User: The target is a probable molybdenum cofactor guanylyltransferase from Paenibacillus: MQDRSPKETERSGIILAGGLNRRMGGDSKALLKYEGRTFLARQLTELGRVCSELILVTQEPERYEDELKPFAGAVRVIPDLQPGKGPLAGLQAAMTAVRNDELWVVGCDMPLVNARAAEAMSGLRKDTDSDAVIARLHERLHPLHGLYHRRCLQIVERLLAEEDYRMMRLLRELRVQEADASFFAELGIPTDFTGNINNPDEYNKLLGLGSGYFMR

The starting design is a 68-residue minibinder: MPADETERIIKALARQGQNDETAAEYFRGLLKPELGKAGAAARTAEIIELFRVERRRYNFLRRLFGHL

Predicted starting complex, target first:
């Protein structure tokens, strides 16, 4: 009956909500709604299905109090350790704090994060003993919906000390296994989880609305 | 938060060269769910003293070996 105890799901769910350009239309992207729920609430729910702990990385913890309330004490909220230095610094903060060896890392602009995809990618990472598994869809890598081992922290620290803030440089230093479209298709997993929302038109398209709605 | 987890994080922040204010904010965030705001602040004050000792130790080792 209990094939999956909390001890057997040794994964930390990480939401990166840092950075100067995370706002759209005057509000945090994480607080945009889709089907009645904020992106953040959707992410916390989905990550919570397959992670034994949740961490939100943000410089503005008070902004998310309402979204965190339903998770009463289950989400740790920590600052970025190097504010303004991009997602690599957010990874440093998360990897320093995590209790588990594996992280599922998502950016706050991805409302459709998918636990089935994360579990499939986790299996691939463990089977190959890779540092990370990253989706490659439509010739694009999506490092901010990825499975990482905490051992990456030393490389992250080195890159930050060298003042190299590029996520693609991190991936070049890691043993990365790519999960492409055929990987997900063979498992019956839809790939819309990599859709990120960067502008009002993309948001309106997510909502099924015409252009210009978000600007209101 | 268990003592071994606390020690591990102290050592990581010291290795990373974090200043006192950043480390304190980080630990307050980590501890708030279990200890509340006031409890996290009190415990963090104790942790920061340990962090300062560890940072000095790491800086000494870095100078001695040149590769830390």
């Amino acid at each position: 009956m209990q094939d999956r105890s909390p001890k057997e799901t040794e994964r930390s769910g990480i939401i990166l909500a840092g950075g100067l350009n995370r706002r759209m239309g005057g509000d945090s992207k994480a607080l945009l709604k889709y089907e009645g729920r904020t992106f953040l609430a959707r992410q916390l729910t989905e990550l919570g299905r397959v992670c034994s702990e949740l961490i939100l990385v943000t410089q503005e913890p008070e902004r998310y109090e309402d979204e965190l309330k339903p998770f009463a004490g289950a989400v740790r909220v920590i600052p970025d350790l190097q504010p303004g230095k991009g997602p690599l610094a957010g990874l440093q903060a998360a990897m320093t704090a995590v209790r588990n060896d594996e992280l599922w890392v998502v950016g706050c602009d991805m409302p459709l994060v998918n636990a089935r995809a994360a579990e499939a990618m986790s299996g691939l990472r463990k089977d190959t003993d890779s540092d990370a598994v990253i989706a490659r869809l439509h010739e694009r890598l999506h490092p901010l919906h990825g499975l990482y081992h905490r051992r990456c922290l030393q490389i992250v620290e080195r890159l930050l000390a060298e003042e190299d803030y590029r996520m693609m440089r991190l991936l070049r230093e890691l043993r990365v296994q790519e999960a492409d479209a055929s990987f997900f298709a063979e498992l019956g997993i839809p790939t819309d989880f990599t859709g990120n929302i960067n502008n009002p038109d993309e948001y309106n398209k997510l909502l099924g609305l015409g252009s210009g709605y978000f600007m209101r | 938060m268990p003592a071994d987890e606390t020690e591990r994080i102290i050592k990581a922040l010291a290795r990373q060269g974090q200043n006192d204010e950043t480390a304190a904010e980080y630990f307050r965030g980590l501890l708030k769910p279990e200890l509340g705001k006031a409890g996290a602040a009190a415990r963090t004050a104790e942790i920061i003293e340990l962090f300062r000792v560890e940072r000095r130790r790491y800086n000494f080792l870095r100078r001695l070996f040149g590769h830390l």

Where do they meet?

Model: The binder's first two helices cover a largely nonpolar target patch of Ile78, Pro79, Leu81, Ala93, Thr96 and Ala97, bordered by the target's charged Arg76, Arg99 and Glu157. All structures and binding effects here are computed predictions, not measurements. Each variant is compared with the template, meaning the best design so far.

User: Binder Asn19, in a loop, has no lasting target contact. What does N19S do to the strength of the complex?

Model: It is predicted to strengthen it, so N19S enters the template. Serine makes no lasting contact either, leaving the gain unexplained.

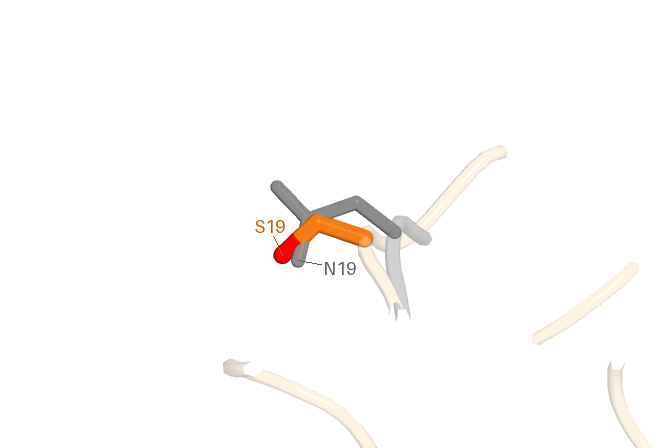
N19S, with no target residue near enough to draw; close-ups show old side chains gray, new ones orange and target residues blue. Dashes in these pictures mark polar contacts in a single prediction; a bond that most other predictions lack is treated as absent in the text.

User: Binder Glu5, in helix 1, forms salt bridges with target Arg76 and Arg99, while Pro33, in helix 2, rests against target Gly73 and Arg76. Do E5W and P33T cost us any binding?

Model: Yes, predicted binding falls sharply, and the variant cannot be placed reliably. Tryptophan cannot form those salt bridges, a plausible cause, though P33T may contribute.

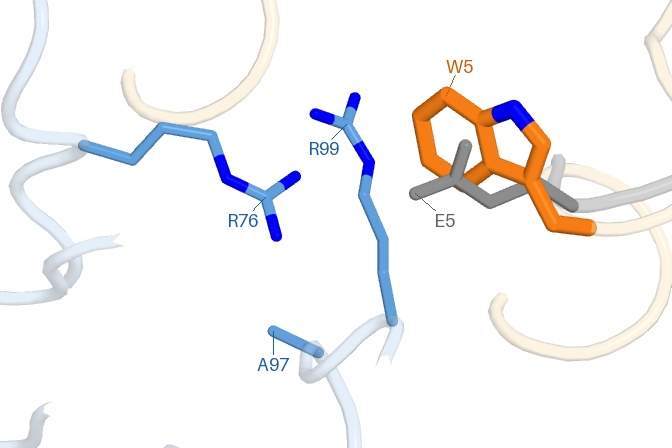
E5W overlaid on the template's pose, with target Arg76, Ala97 and Arg99.

User: E5F replaces the same glutamate, and Q18L changes a binder loop residue lying against target Leu81. Would this variant improve our hit?

Model: No, it is a large predicted setback, with no dependable binding geometry. Again an aromatic ring replaces the charge facing the target arginines, but its effect cannot be separated from that of Q18L.

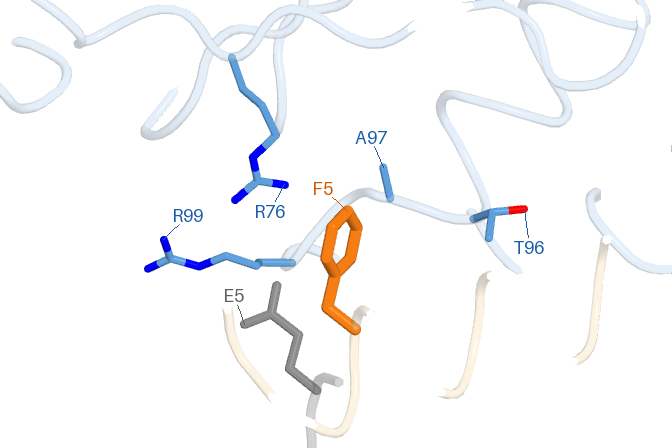
E5F, with target Arg76, Thr96, Ala97 and Arg99.

User: Binder Gln18 touches target Leu81, while Val53, in helix 3, has no regular target partner. Tell me whether Q18R with V53P binds better or worse than the template.

Model: Far worse in the prediction, and its position on the target is uncertain. Proline may disrupt the helix, or arginine may suit the leucine poorly.

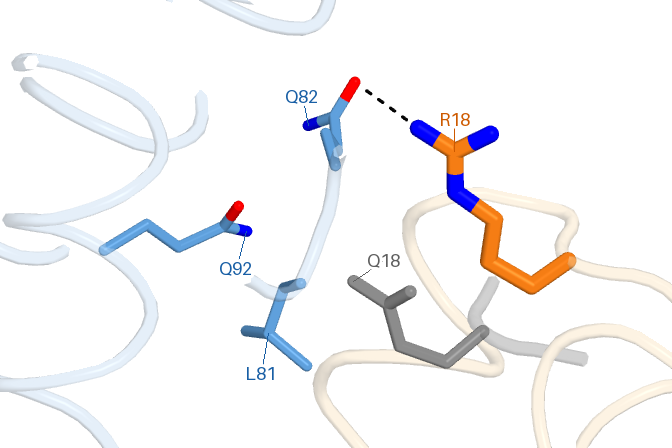
Q18R, with target Leu81, Gln82 and Gln92.

User: Binder Ala12, in helix 1, grazes target Thr96 and Glu157, and Glu25, in helix 2, leans on target Pro79. Any binding penalty from A12N with E25R?

Model: None; it's a predicted bonus, and both are kept. Binder Asn12 hydrogen-bonds to the target's Thr96 backbone, which binder Arg8 releases, while binder Arg25 only brushes target Gln59 and Pro79. Binder Ile9 and Leu30 now reach target Ala97, and binder Leu13 reaches target Thr96. A snugger fit may explain the gain, though neither mutation can claim it alone.

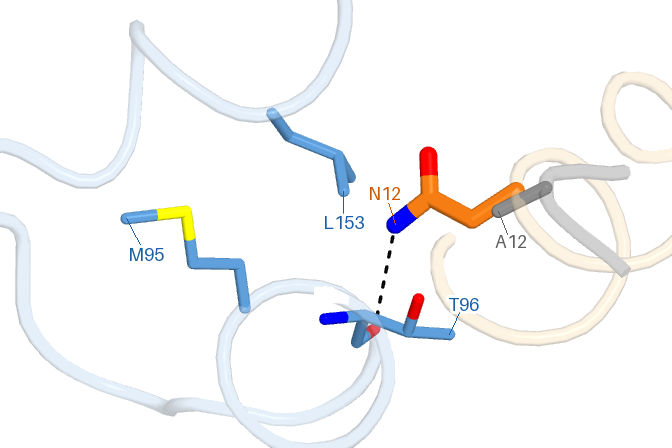
A12N, with target Met95, Thr96 and Leu153.

User: Binder Thr6, in helix 1, and Glu49, in helix 3, make no persistent target contacts. What verdict would you give T6V with E49L?

Model: Very unfavourable; computed binding drops steeply, and no trustworthy pose emerges. The contacts do not explain why.

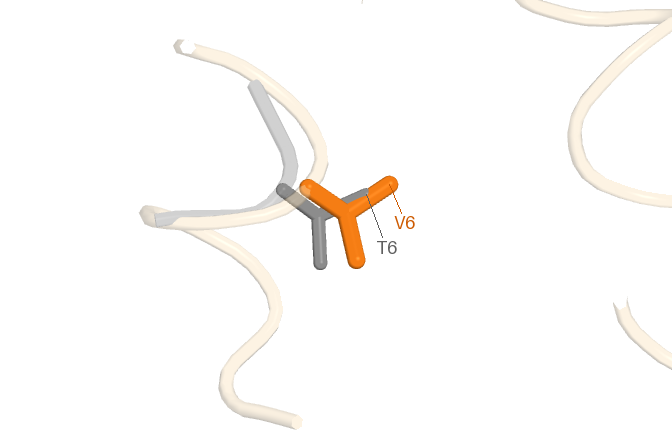
T6V, with no target residue close enough to show.

User: Binder Tyr26, in helix 2, nestles among target Ile78, Pro79, Leu81, Ala93, Thr96 and Ala97, hydrogen-bonding to both alanines' backbones. Binder Met1 just skims target Arg76. What do M1L and Y26F do to the complex?

Model: They greatly weaken it in the prediction, leaving the pose unresolved. Phenylalanine keeps the ring but lacks the hydroxyl, which suggests that those backbone bonds matter, although M1L is not ruled out.

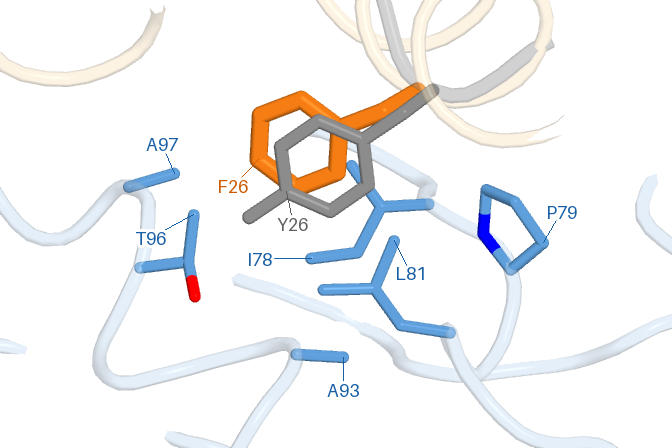
Y26F overlaid on the template's pose, with target Ile78, Pro79, Leu81, Ala93, Thr96 and Ala97.

User: Y26W replaces that tyrosine, and L30K replaces a helix 2 leucine touching target Arg76, Ile78 and Ala97. Do they cost us anything?

Model: Yes, much of the predicted binding is lost, along with any reliable placement. Tryptophan is bulkier and also lacks the hydroxyl, while lysine would bring positive charge to a nonpolar patch beside an arginine. Either could be responsible.

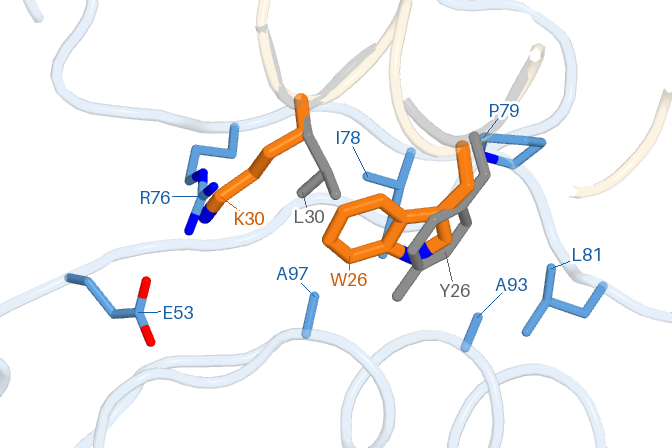
Y26W and L30K overlaid on the template's pose, with target residues including Arg76, Ile78, Ala93 and Ala97.

User: Binder Gln16, in helix 1, touches target Gln92 and hydrogen-bonds to target Thr96 and Glu157; binder Gln18 meets target Leu81. Would switching to Q16K with Q18Y improve our hit?

Model: No, it's a predicted setback. The lysine forms a salt bridge with target Glu157, and the tyrosine hydrogen-bonds to target Gln82 and Gln92. However, binder positions 12, 13 and 16 lose their hold on target Thr96, though binder Arg8 regains its bond there, and binder Ile9 leaves target Ala97. The new bonds apparently do not repay these losses.

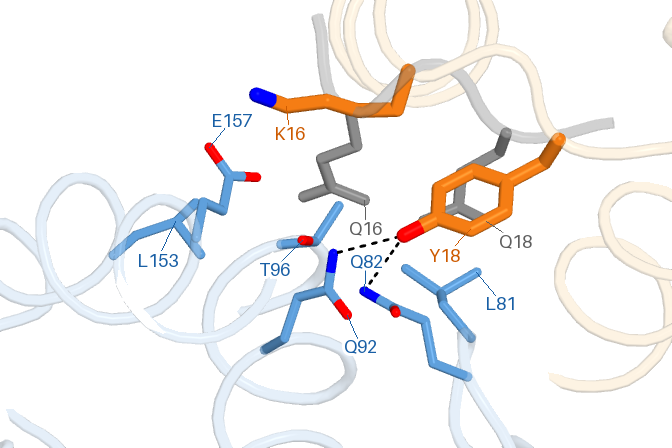
Q16K and Q18Y, with target Leu81, Gln82, Gln92, Thr96, Leu153 and Glu157.

User: Neither binder Asn59, in helix 3, nor His67, in the tail, consistently touches the target. Is N59R with H67R better or worse than the template?

Model: Worse, as modelled. Neither arginine finds a steady partner on the target, so the interface offers no explanation.

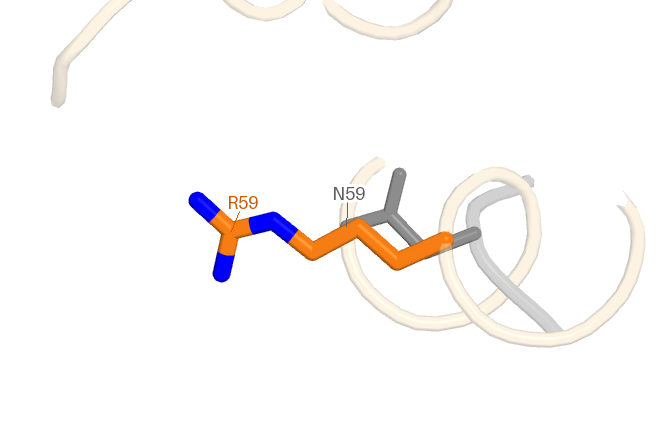
N59R, with no target residue within drawing range.

User: Binder Ala45 and Phe60, both in helix 3, also lack stable target contacts. Any penalty from A45E with F60L?

Model: None; predicted binding improves, and both join the template. The new residues do not engage the target either, so the benefit is presumably indirect.

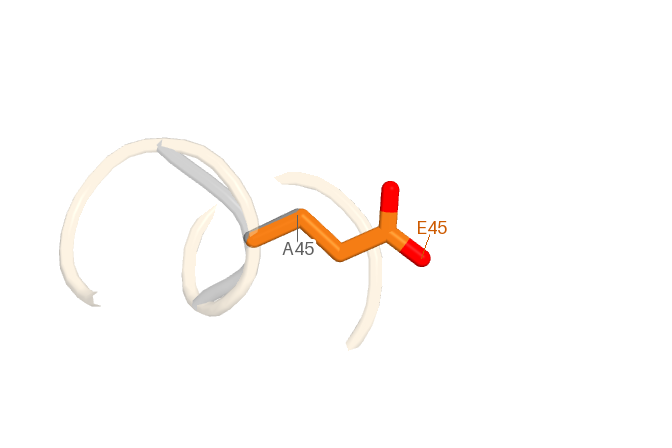
A45E, with no target residue near enough to appear.

User: Binder Pro33 sits against target Gly73 and Arg76, while Arg62, in helix 3, has no settled contact. What is your verdict on P33S with R62S?

Model: Favourable; computed binding goes up, and both carry forward. Binder Ser33 retains only the contact with target Gly73, and binder Ser62 gains none. Proline seems dispensable here, but the source of the gain is unclear.

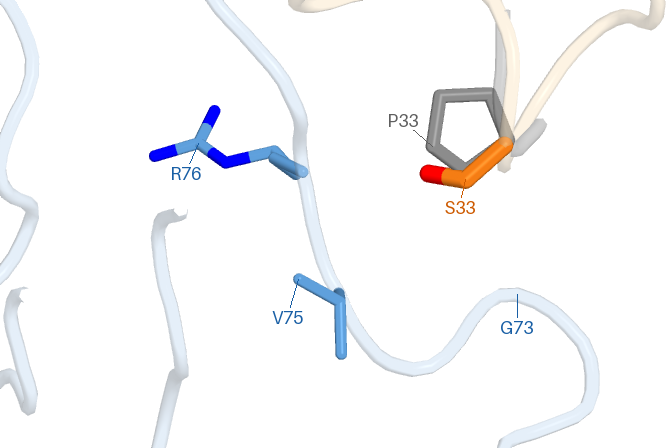
P33S, with target Gly73, Val75 and Arg76.

User: Binder Asn12 bonds to the target's Thr96 backbone and now touches target Leu153; its neighbour Leu13 spans target Leu81 and Thr96. What do N12D and L13I do to the strength of the complex?

Model: They are predicted to weaken it. Aspartate loses the backbone bond, and isoleucine keeps only target Leu81. Binder Ile9 and Tyr26 also lose packing against target Ala97, as does binder Arg15 against target Gln154. Charged aspartate cannot donate a hydrogen bond as asparagine can, and isoleucine branches closer to the backbone than leucine, so either may loosen the fit.

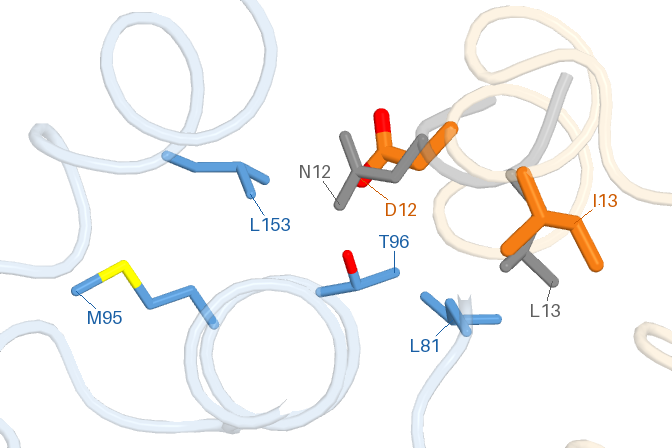
N12D and L13I, with target Leu81, Met95, Thr96 and Leu153.

User: Binder Ser33 touches target Gly73. Does S33A cost us any binding?

Model: No cost; predicted binding holds, and the template keeps serine. Alanine makes the same contact, suggesting that the hydroxyl adds little.

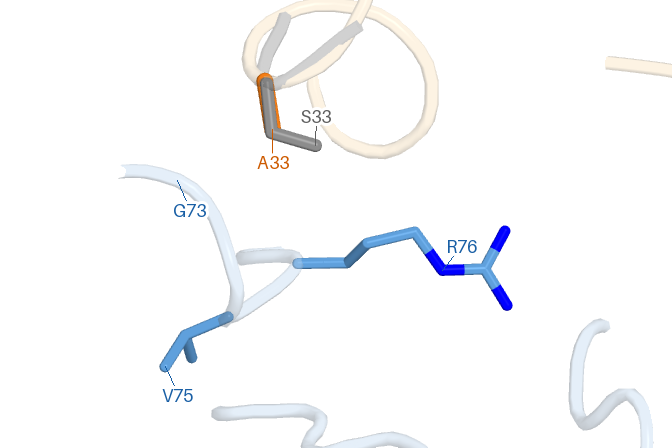
S33A, with target Gly73, Val75 and Arg76.

User: Binder Glu5 pairs with target Arg76 and Arg99, and Thr22, in helix 2, rests on target Leu81. Would E5Q with T22M improve our hit?

Model: No, the prediction is a setback. Glutamine trades the salt bridges for a bond to the target's Ala97 backbone, while methionine spreads across target Pro79, Leu81 and Pro83. Binder Ile9 gains target Thr96, and binder Arg15 loses target Gln154. The missing charge may outweigh the added packing, consistent with the other Glu5 variants.

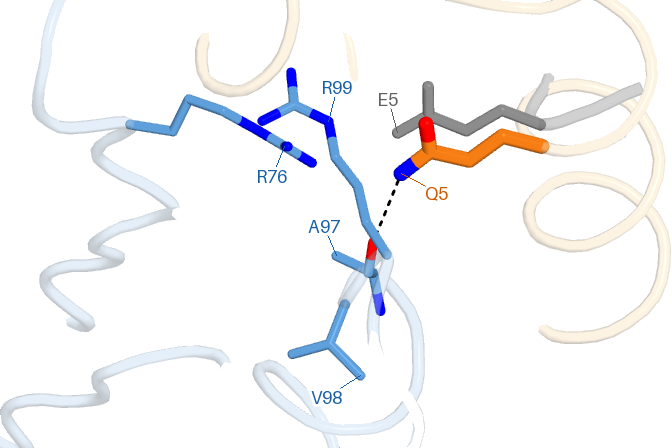
E5Q, with target Arg76, Ala97, Val98 and Arg99.

User: T22A shortens that threonine beside target Leu81, and V53A shortens the helix 3 valine with no regular target partner. Does this variant bind better or worse?

Model: Much worse, by prediction. Binder Ala22 scarcely reaches target Leu81, and the template's salt bridge from binder Lys32 to target Glu65 disappears. Lost packing may matter, but both variants that change Val53 fare badly, so that valine might support the binder's fold.

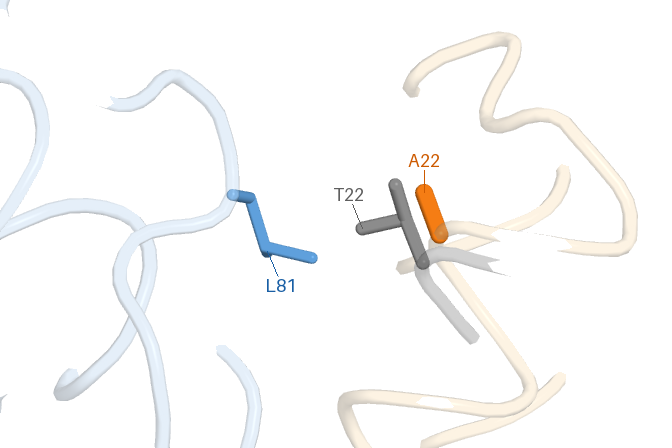
T22A, with target Leu81.

User: Binder Leu13 contacts target Leu81 and Thr96, and binder Gln18 shares that target leucine. Any penalty from L13V with Q18M?

Model: Yes, a large predicted penalty. Both still touch target Leu81, and methionine adds target Gln82, but valine loses target Thr96. Binder Asn12 cedes its backbone bond to Arg8, and binder Ile9 and Arg15 lose packing. As with isoleucine, an early-branching side chain at position 13 may seat helix 1 poorly, though Q18M could share the blame.

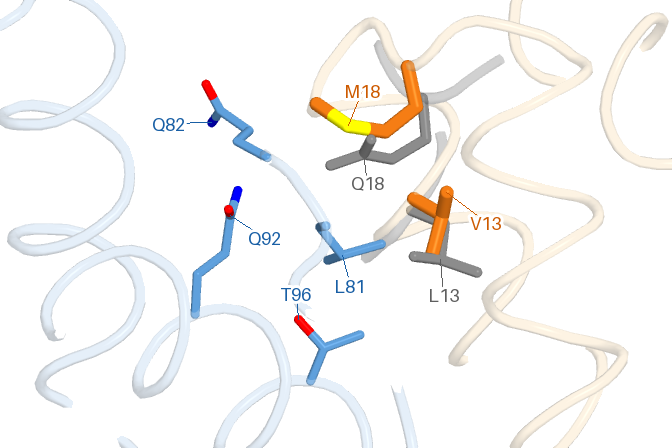
L13V and Q18M, with target Leu81, Gln82, Gln92 and Thr96.

User: Binder Ile9, in helix 1, lies against target Ala97. What verdict would you give I9K?

Model: Strongly unfavourable; predicted binding plunges, and the binder has no convincing placement. This mutation stands alone, so the loss belongs to it. Lysine probably forces a charge into a spot suited to nonpolar packing, near the target's arginines.

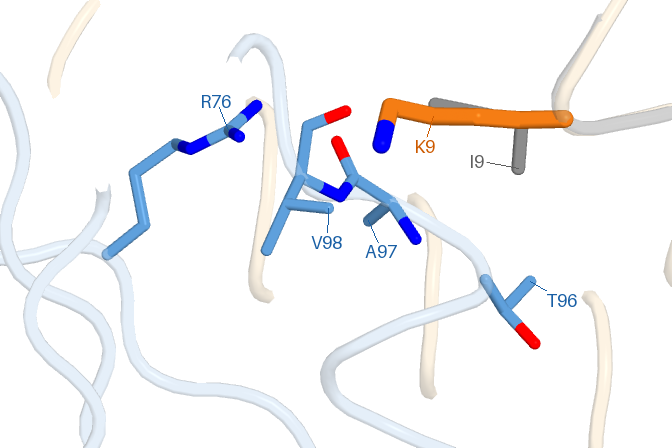
I9K overlaid on the template's pose, with target Arg76, Thr96, Ala97 and Val98.

User: Which design is best overall?

Model: The template carrying A12N, N19S, E25R, P33S, A45E, F60L and R62S. It is predicted to bind far better than the start, with a confidently modelled interface.

Its sequence is: MPADETERIIKNLARQGQSDETAARYFRGLLKSELGKAGAAARTEEIIELFRVERRRYNLLSRLFGHL

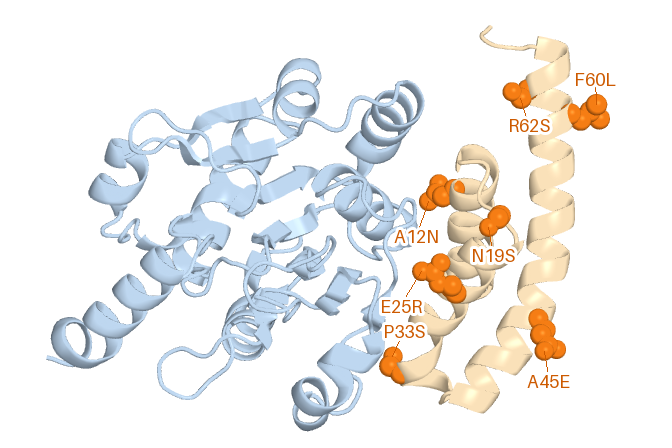
The final complex, with the target pale blue, the binder pale orange and side chains that differ from the start as orange spheres.

User: What does this target want from a binder?

Model: The predictions favour nonpolar packing combined with hydrogen bonds to the target's backbone. Binder Tyr26 supplies both, through its ring and hydroxyl. Around it, they favour nonpolar binder Ile9 and Leu30 against target Ala97, binder Leu13 spanning target Leu81 and Thr96, and binder Gln18 and Thr22 beside that same target leucine. Neutral amides at binder positions 12 and 16 suit target Thr96.

At the rim, they favour complementary charges: binder Glu5 with target Arg76 and Arg99, binder Arg15 with target Glu157, and binder Lys32 with target Glu65, although no mutation directly tests the last two pairs. Binder position 33 accepts serine or alanine.

The clearest thing to avoid in the binder is lysine at 9. Paired mutations argue, less directly, against removing the charge at 5, replacing the tyrosine at 26, using valine or isoleucine at 13, adding charge at 12, 16 or 30, shrinking 22 or disturbing Val53. Positions without target contacts also shift predicted binding in both directions, so they cannot be assumed free to change.